Client: A tyrosine sits among the strands at the site of interest on my target, an ImmA/IrrE family metallo-endopeptidase from Zhihengliuella. What makes a better minibinder against it?

The target is: MLVKEAAKLDAEQVLNTYWDGNFPVDVNGIAKKMGVEVFDSILASDISGYIVKRPGEPAEIHVATDHVPTRKRFTVAHELGHFVERTTRAGDDDFGYVEKRGGKRTLQEFYADEFAGHVLMPQKDVDKMGREGKKPFEMAKAFGVSLDAMMVRLRRLHADA

The starting design, 63 residues long, is: MLKKVTPEQLEKLKQIAKDYADASKAEFEKEVSKVVGPAEIRFLDANPFGNPAQWSVVVKKIK

In silico complex, binder last:
């Protein structure tokens, strides 16, 4: 199974299980339902967030307290991607990921970005808004994402069509 | 270059590493408290994916 296909399936399963169906997608609420704790924290200036999981303890997601809400929401969704990949596919309960500017582009990072896109901007709802004639900036507002993230999502979905 | 470490040397090295980590944490907490008073600190250990150890100061838990 390709990494991008795995991320899509896993995101859809998470949404089917934990999402209340409202936009913007409540990623903090989804994290809570999955037993993952979320914190606003002061981090080093080049770090947007991290996730840590210790055996026998809830996973913790920390996001940079001074980031704008759309960036925080993407960071939470991205770290949930790491949580799902590690716990569901790898069976790992002892891990950590730090989101540093200029960090290496690994398969795990690619998975987590794909996962975040599918969670925050579900394909069926992007398609529906497109049929309704919504412009990209209108979609971005509805999904609670940056215009840049929305444009990346749209380009990726058109490439797959 | 260390070619062989005796069991006694290994235990001493483990204690040195622990003492340094504890002192580093205490110093970070001390410096943070000078700025904001008592604060909740998190430490993320280095991990096998190459991320270095990180300190963070919790601002709030999201409910």
């Amino acid at each position: 199974m390709l990494v991008k296909e795995a991320a899509k399936l896993d995101a859809e399963q998470v949404l089917n299980t934990y999402w209340d169906g409202n936009f913007p997608v409540d990623v903090n609420g989804i994290a809570k339902k999955m037993g993952v704790e979320v914190f606003d924290s002061i981090l080093a200036s080049d770090i947007s967030g991290y996730i840590v999981k210790r055996p026998g303890e809830p996973a913790e997601i920390h996001v940079a307290t001074d980031h704008v809400p759309t960036r925080k929401r993407f960071t939470v969704a991205h770290e949930l991607g790491h949580f799902v990949e590690r716990t569901t596919r790898a069976g790992d309960d002892d891990f950590g990921y730090v989101e540093k500017r200029g960090g290496k582009r690994t398969l795990q990072e690619f998975y987590a970005d794909e996962f975040a896109g599918h969670v925050l901007m579900p394909q069926k709802d992007v398609d529906k808004m497109g049929r309704e004639g919504k412009k990209p900036f209108e979609m971005a507002k509805a999904f609670g994402v940056s215009l840049d993230a929305m444009m990346v999502r749209l380009r990726r979905l058109h490439a797959d069509a | 270059m260390l070619k062989k470490v005796t069991p006694e040397q290994l235990e001493k090295l483990k204690q040195i590493a622990k003492d340094y980590a504890d002192a580093s944490k205490a110093e970070f907490e001390k410096e943070v408290s000078k700025v904001v008073g008592p604060a909740e600190i998190r430490f993320l250990d280095a991990n096998p994916f190459g991320n270095p150890a990180q300190w963070s100061v919790v601002v709030k838990k999201i409910k």

Consultant: Every structure and binding effect I describe is computed, and none is measured. Each step edits the best design so far, which I call the reference, and is compared with it.

Client: What does V57W do, on the binder's second strand?

Consultant: It gives a poorer predicted binder than the start. Tryptophan is much bulkier than valine, but neither design has a reliable placement on the target, so contacts cannot explain the result.

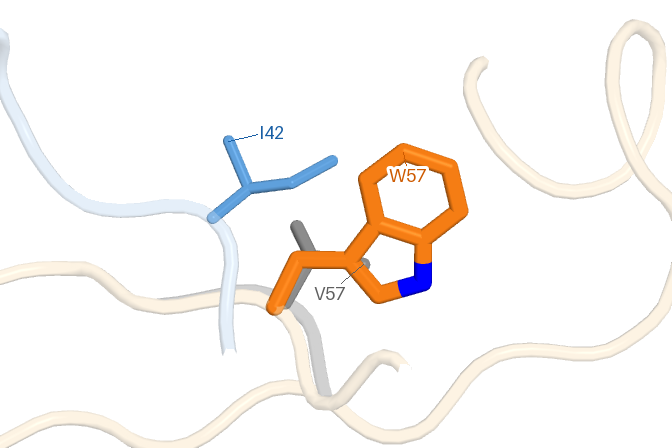
V57W near target Ile42, with the old side chain in gray, the new one in orange and the target in blue. Here and below, any dashes link polar atoms that lie close in one sampled model; some don't hold up in repeat predictions, and the text doesn't count them.

Client: And S56I/I62K, in that strand and the loop after it?

Consultant: This is also a poorer predicted binder. One edit removes a hydroxyl and the other adds a charge. The placement stays uncertain, and their effects cannot be separated.

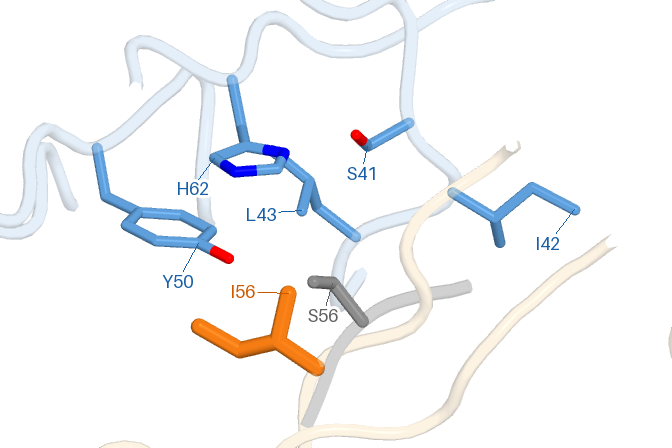
S56I with target Ser41, Ile42, Leu43, Tyr50 and His62.

Client: How about V57G?

Consultant: Glycine makes a poorer predicted binder, as tryptophan does. Valine generally suits a strand better than either, which may matter, but there are no dependable contacts to compare.

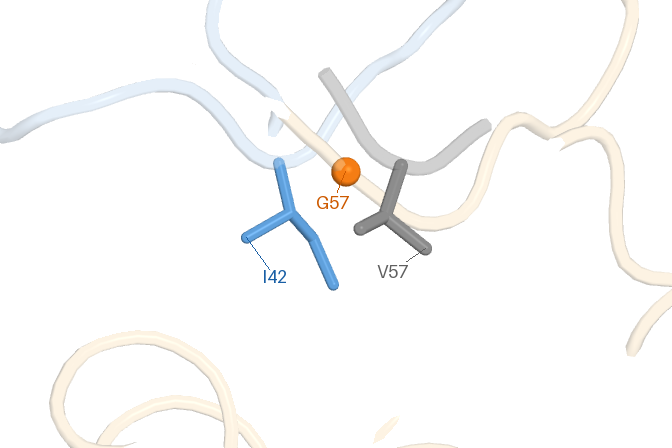
V57G beside target Ile42.

Client: What happens next door with V58Y?

Consultant: The result is a poorer predicted binder. A large aromatic side chain replaces a compact one, and the binder still finds no definite position, so the cause is unclear.

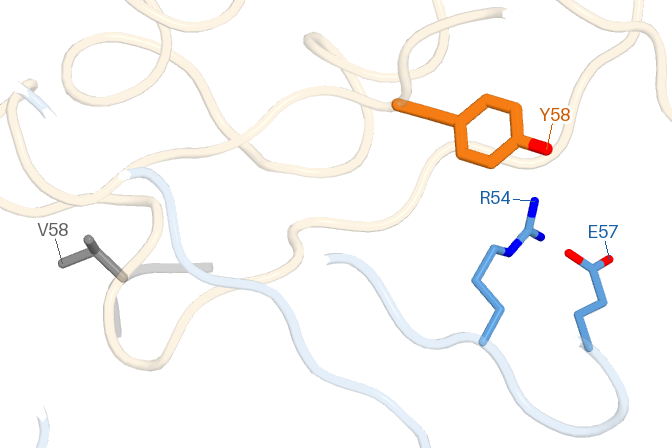
V58Y with target Arg54 and Glu57, the old binder overlaid on the new pose.

Client: What about R42I/K60W, one edit on each strand?

Consultant: Together they yield a poorer predicted binder. Both exchange a positive charge for a hydrophobic group, but with the placement unresolved I cannot blame either. The start remains the reference.

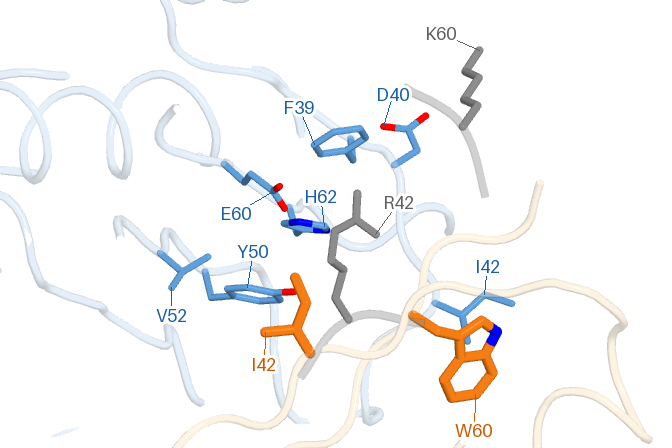
R42I/K60W among target Phe39, Asp40, Ile42, Tyr50, Val52, Glu60 and His62.

Client: And R42H alone, on the first strand?

Consultant: That is a better predicted binder, and it becomes the reference. The arginine version has no dependable placement, whereas binder His42 rests against target Phe39 and His62 and hydrogen bonds to target Glu60. I infer that a compact, polar ring suits a spot where rings lie beside an acid. The binder's second strand now also pairs with a target strand, backbone to backbone.

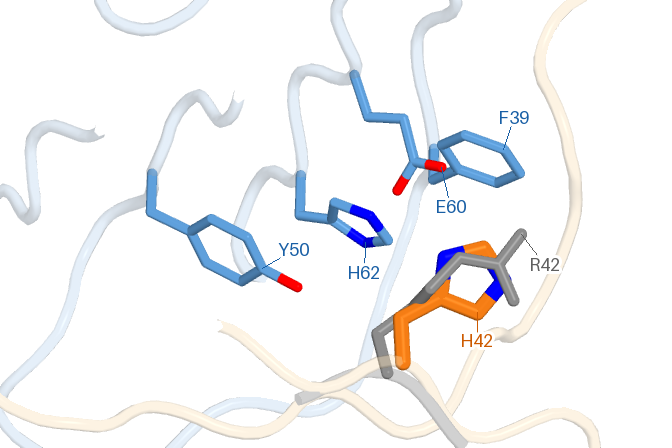
R42H with target Phe39, Tyr50, Glu60 and His62.

Client: What does K60A do to that reference?

Consultant: It makes a far poorer predicted binder. Binder Lys60 lies against target Asp40, and their backbones hydrogen bond; with alanine, the whole placement becomes uncertain. Alanine could form the same backbone bond, so the loss probably involves lysine's length or its charge near the acid.

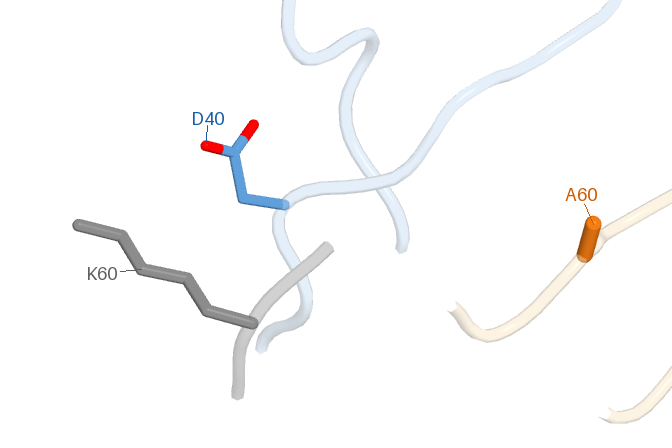
K60A by target Asp40, the variant overlaid on the earlier design's pose.

Client: How does S56T/K61L fare?

Consultant: It comes out a poorer predicted binder. Binder Ser56 nestles against target Tyr50 and His62 and hydrogen bonds to both, while binder Lys61 touches target Phe39 and forms a salt bridge with target Glu37. The variant has no settled position. Threonine might crowd the rings and leucine cannot form a salt bridge, but this step isolates neither effect.

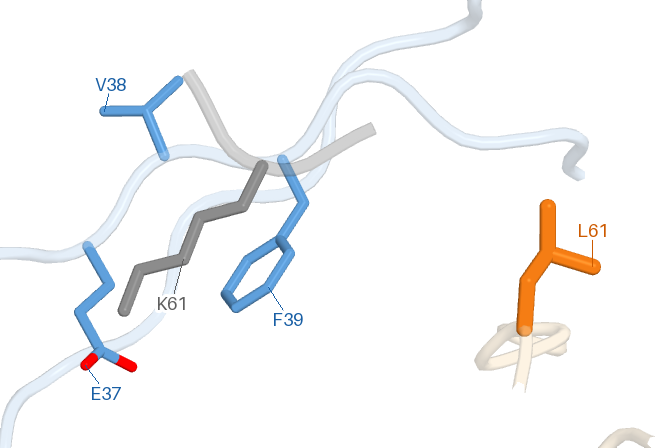
K61L with target Glu37, Val38 and Phe39, the variant superimposed on the earlier design's pose.

Client: What about I62V, in the loop?

Consultant: A far poorer predicted binder results. Binder Ile62 contacts target Asn28 and Val38, with a backbone hydrogen bond to the latter. Valine is only one carbon smaller, yet the complex is no longer well defined. Local contacts hardly explain so large an effect; the reference's interface may be marginal.

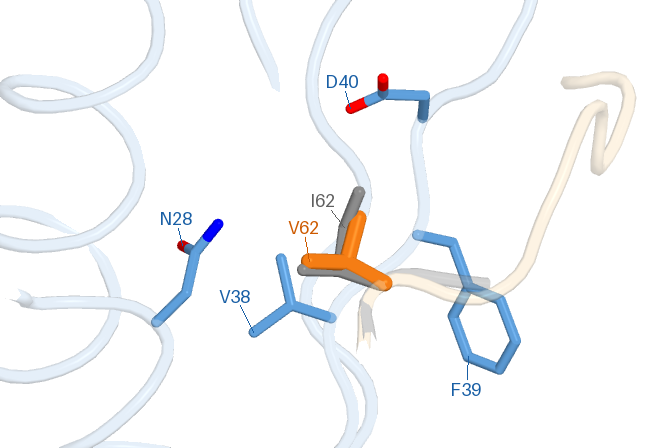
I62V near target Asn28, Val38, Phe39 and Asp40.

Client: And V58L?

Consultant: That too is a much poorer predicted binder. Binder Val58 sits against target Phe39, while the leucine version has no reliable fit. Perhaps the paired strands favor a short side chain that branches close to the backbone, which would also agree with the tyrosine result.

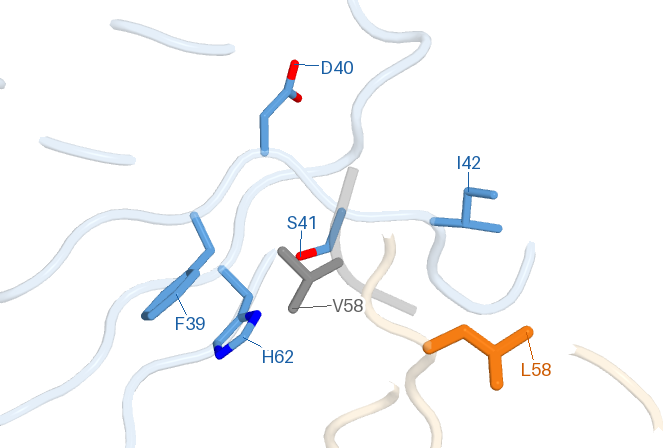
V58L with target Phe39, Asp40, Ser41, Ile42 and His62, the variant overlaid on the earlier design's pose.

Client: What comes of L44E, on the first strand?

Consultant: The design becomes a far poorer predicted binder. Binder Leu44 covers target Tyr50 and Val52, and glutamate leaves the placement in doubt. Burying a charge against that largely nonpolar patch is probably costly.

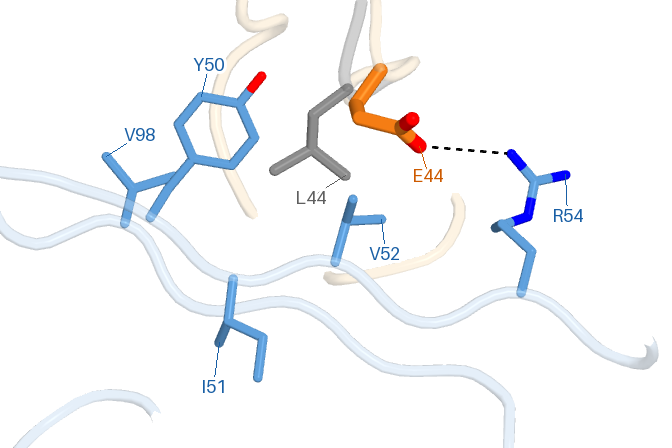
L44E with target Tyr50, Ile51, Val52, Arg54 and Val98.

Client: And H42Q?

Consultant: Glutamine gives a much poorer predicted binder. Histidine's contacts with target Phe39, Glu60 and His62 give way to an uncertain placement. Glutamine and arginine can both hydrogen bond, so the ring's shape seems to matter as well. The R42H design is still the reference.

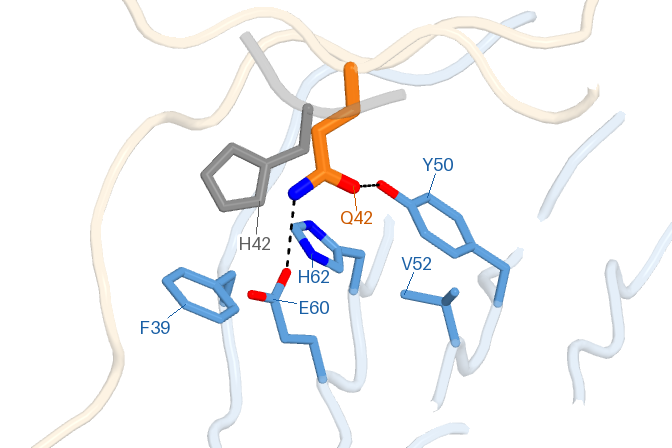
H42Q among target Phe39, Tyr50, Val52, Glu60 and His62.

Client: What does L44M do?

Consultant: It produces a far better predicted binder and is carried forward. Binder Met44 keeps leucine's contacts with target Tyr50 and Val52 and also reaches target Gly96 and Val98. A longer, flexible, nonpolar side chain plausibly fills this patch more fully, without glutamate's charge.

The interface shifts elsewhere too. Binder Trp55 leaves target Ile42, Leu43 and Ala44, while binder Leu10 meets target Ile42 and Asp66. Binder Glu11 also approaches that aspartate, a potentially repulsive pairing, so the outcome may reflect more than local packing.

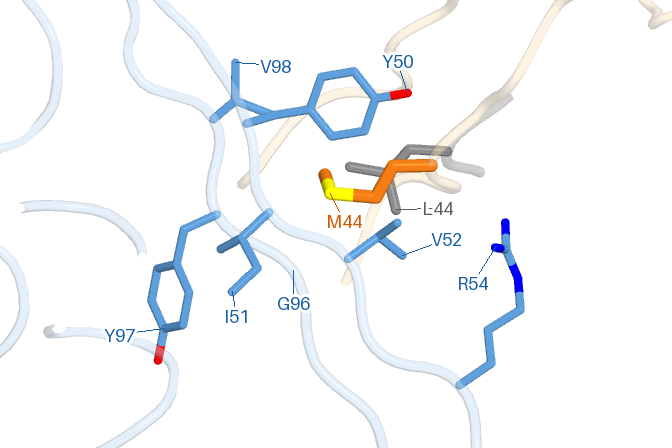
L44M with target Tyr50, Val52, Gly96, Tyr97 and Val98.

Client: How about S24D/F43R, in a loop and the first strand?

Consultant: The pair makes a better predicted binder, our new reference. Binder position 24 has no consistent target contact as either residue, and position 43 hydrogen bonds through its backbone to target Arg54 both before and after. Binder Met44 now touches target Tyr97 as well. The edited residues' own contacts do not explain the gain, and neither can take sole credit.

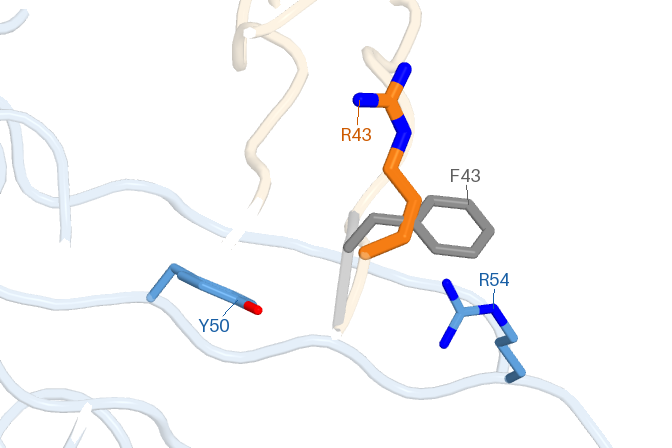
F43R beside target Tyr50 and Arg54.

Client: What happens with V57R?

Consultant: It is a far poorer predicted binder. The backbone of binder Val57 pairs with that of target Ile42, and with arginine the binder has no clear position. Since tryptophan and glycine also lose ground here, I suspect valine helps hold the strand in shape for pairing.

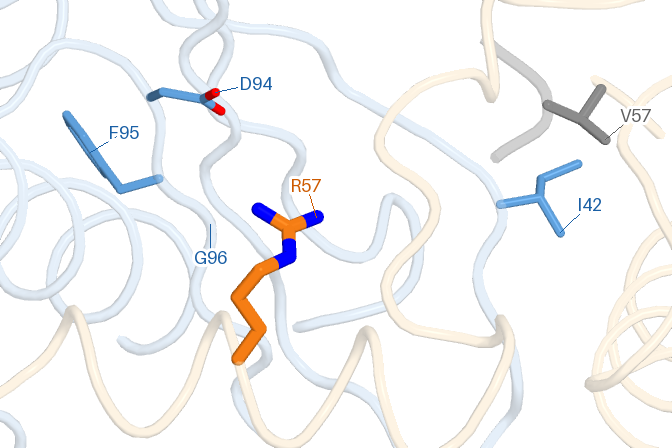
V57R with target Ile42, Asp94, Phe95 and Gly96, the variant superimposed on the earlier design's pose.

Client: And I62V on the present reference?

Consultant: This time it is a comparable predicted binder, and the reference keeps isoleucine. Binder Val62 retains the contacts with target Asn28 and Val38, including the backbone bond, and also touches target Phe39. The edits adopted in between may let the interface tolerate the trimming.

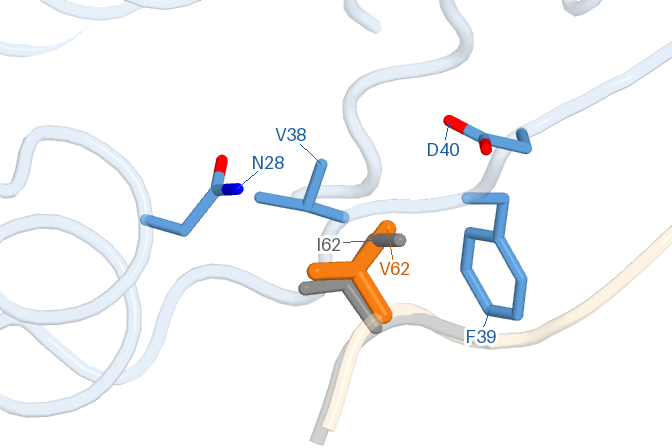
I62V with target Asn28, Val38, Phe39 and Asp40.

Client: What about V59T, on the second strand?

Consultant: As a predicted binder it is about the same, so valine stays. Binder Val59 pairs with the backbone of target Asp40 and lies against that residue and target Ser41, Ile42 and Thr65. Threonine keeps the pairing and the packing with Ile42 and Thr65, loses the other packing, and adds hydrogen bonds to Thr65 and the Asp40 backbone. It shares valine's branched shape, and its polar gains may offset the losses.

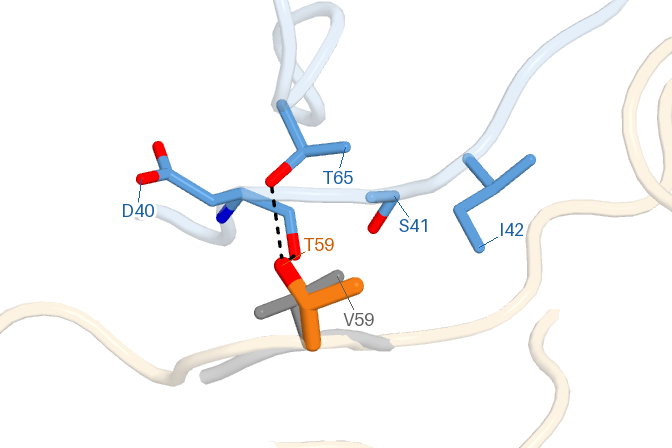
V59T among target Asp40, Ser41, Ile42 and Thr65.

Client: Which design is best overall?

Consultant: The one carrying S24D/R42H/F43R/L44M. It is a far better predicted binder than the start, with a confidently modelled interface.

Its sequence is: MLKKVTPEQLEKLKQIAKDYADADKAEFEKEVSKVVGPAEIHRMDANPFGNPAQWSVVVKKIK

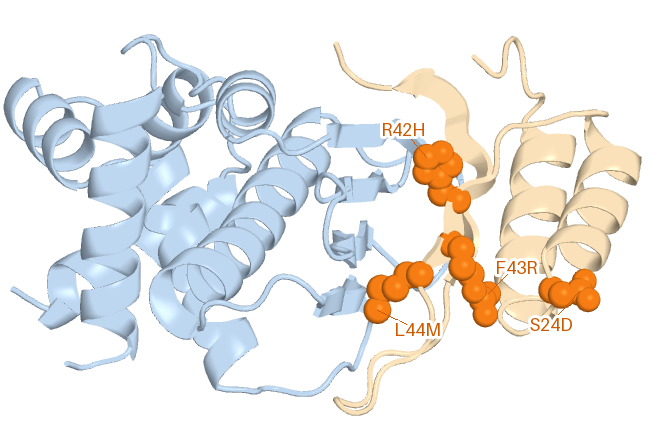
The final complex, with the target in pale blue, the binder in pale orange and the side chains that differ from the start as orange spheres.

Client: So what does this target want from a binder?

Consultant: The predictions favor a strand and adjoining loop that pair with the backbone of target Val38, Asp40 and Ile42. Along it, they favor compact, branched side chains: valine at binder positions 57 and 58, and valine or threonine at 59. Binder Lys60 lies against target Asp40, and position 62 takes isoleucine, with valine tolerated only in the improved design. Binder Ser56 and Lys61 supply hydrogen bonds and a salt bridge, though their separate worth is unknown.

On the binder's first strand, the clearest preferences are histidine at 42, for target Phe39, Glu60 and His62, and a long, flexible, nonpolar methionine at 44, reaching from target Tyr50 and Val52 to Gly96, Tyr97 and Val98. The binder's first helix also covers target Ile42 through Ser45 and Asp66, although no step tests it.

The predictions argue against a negative charge at binder position 44, arginine or glutamine at 42, larger side chains at 57 or 58, glycine at 57, and cutting Lys60 back to alanine.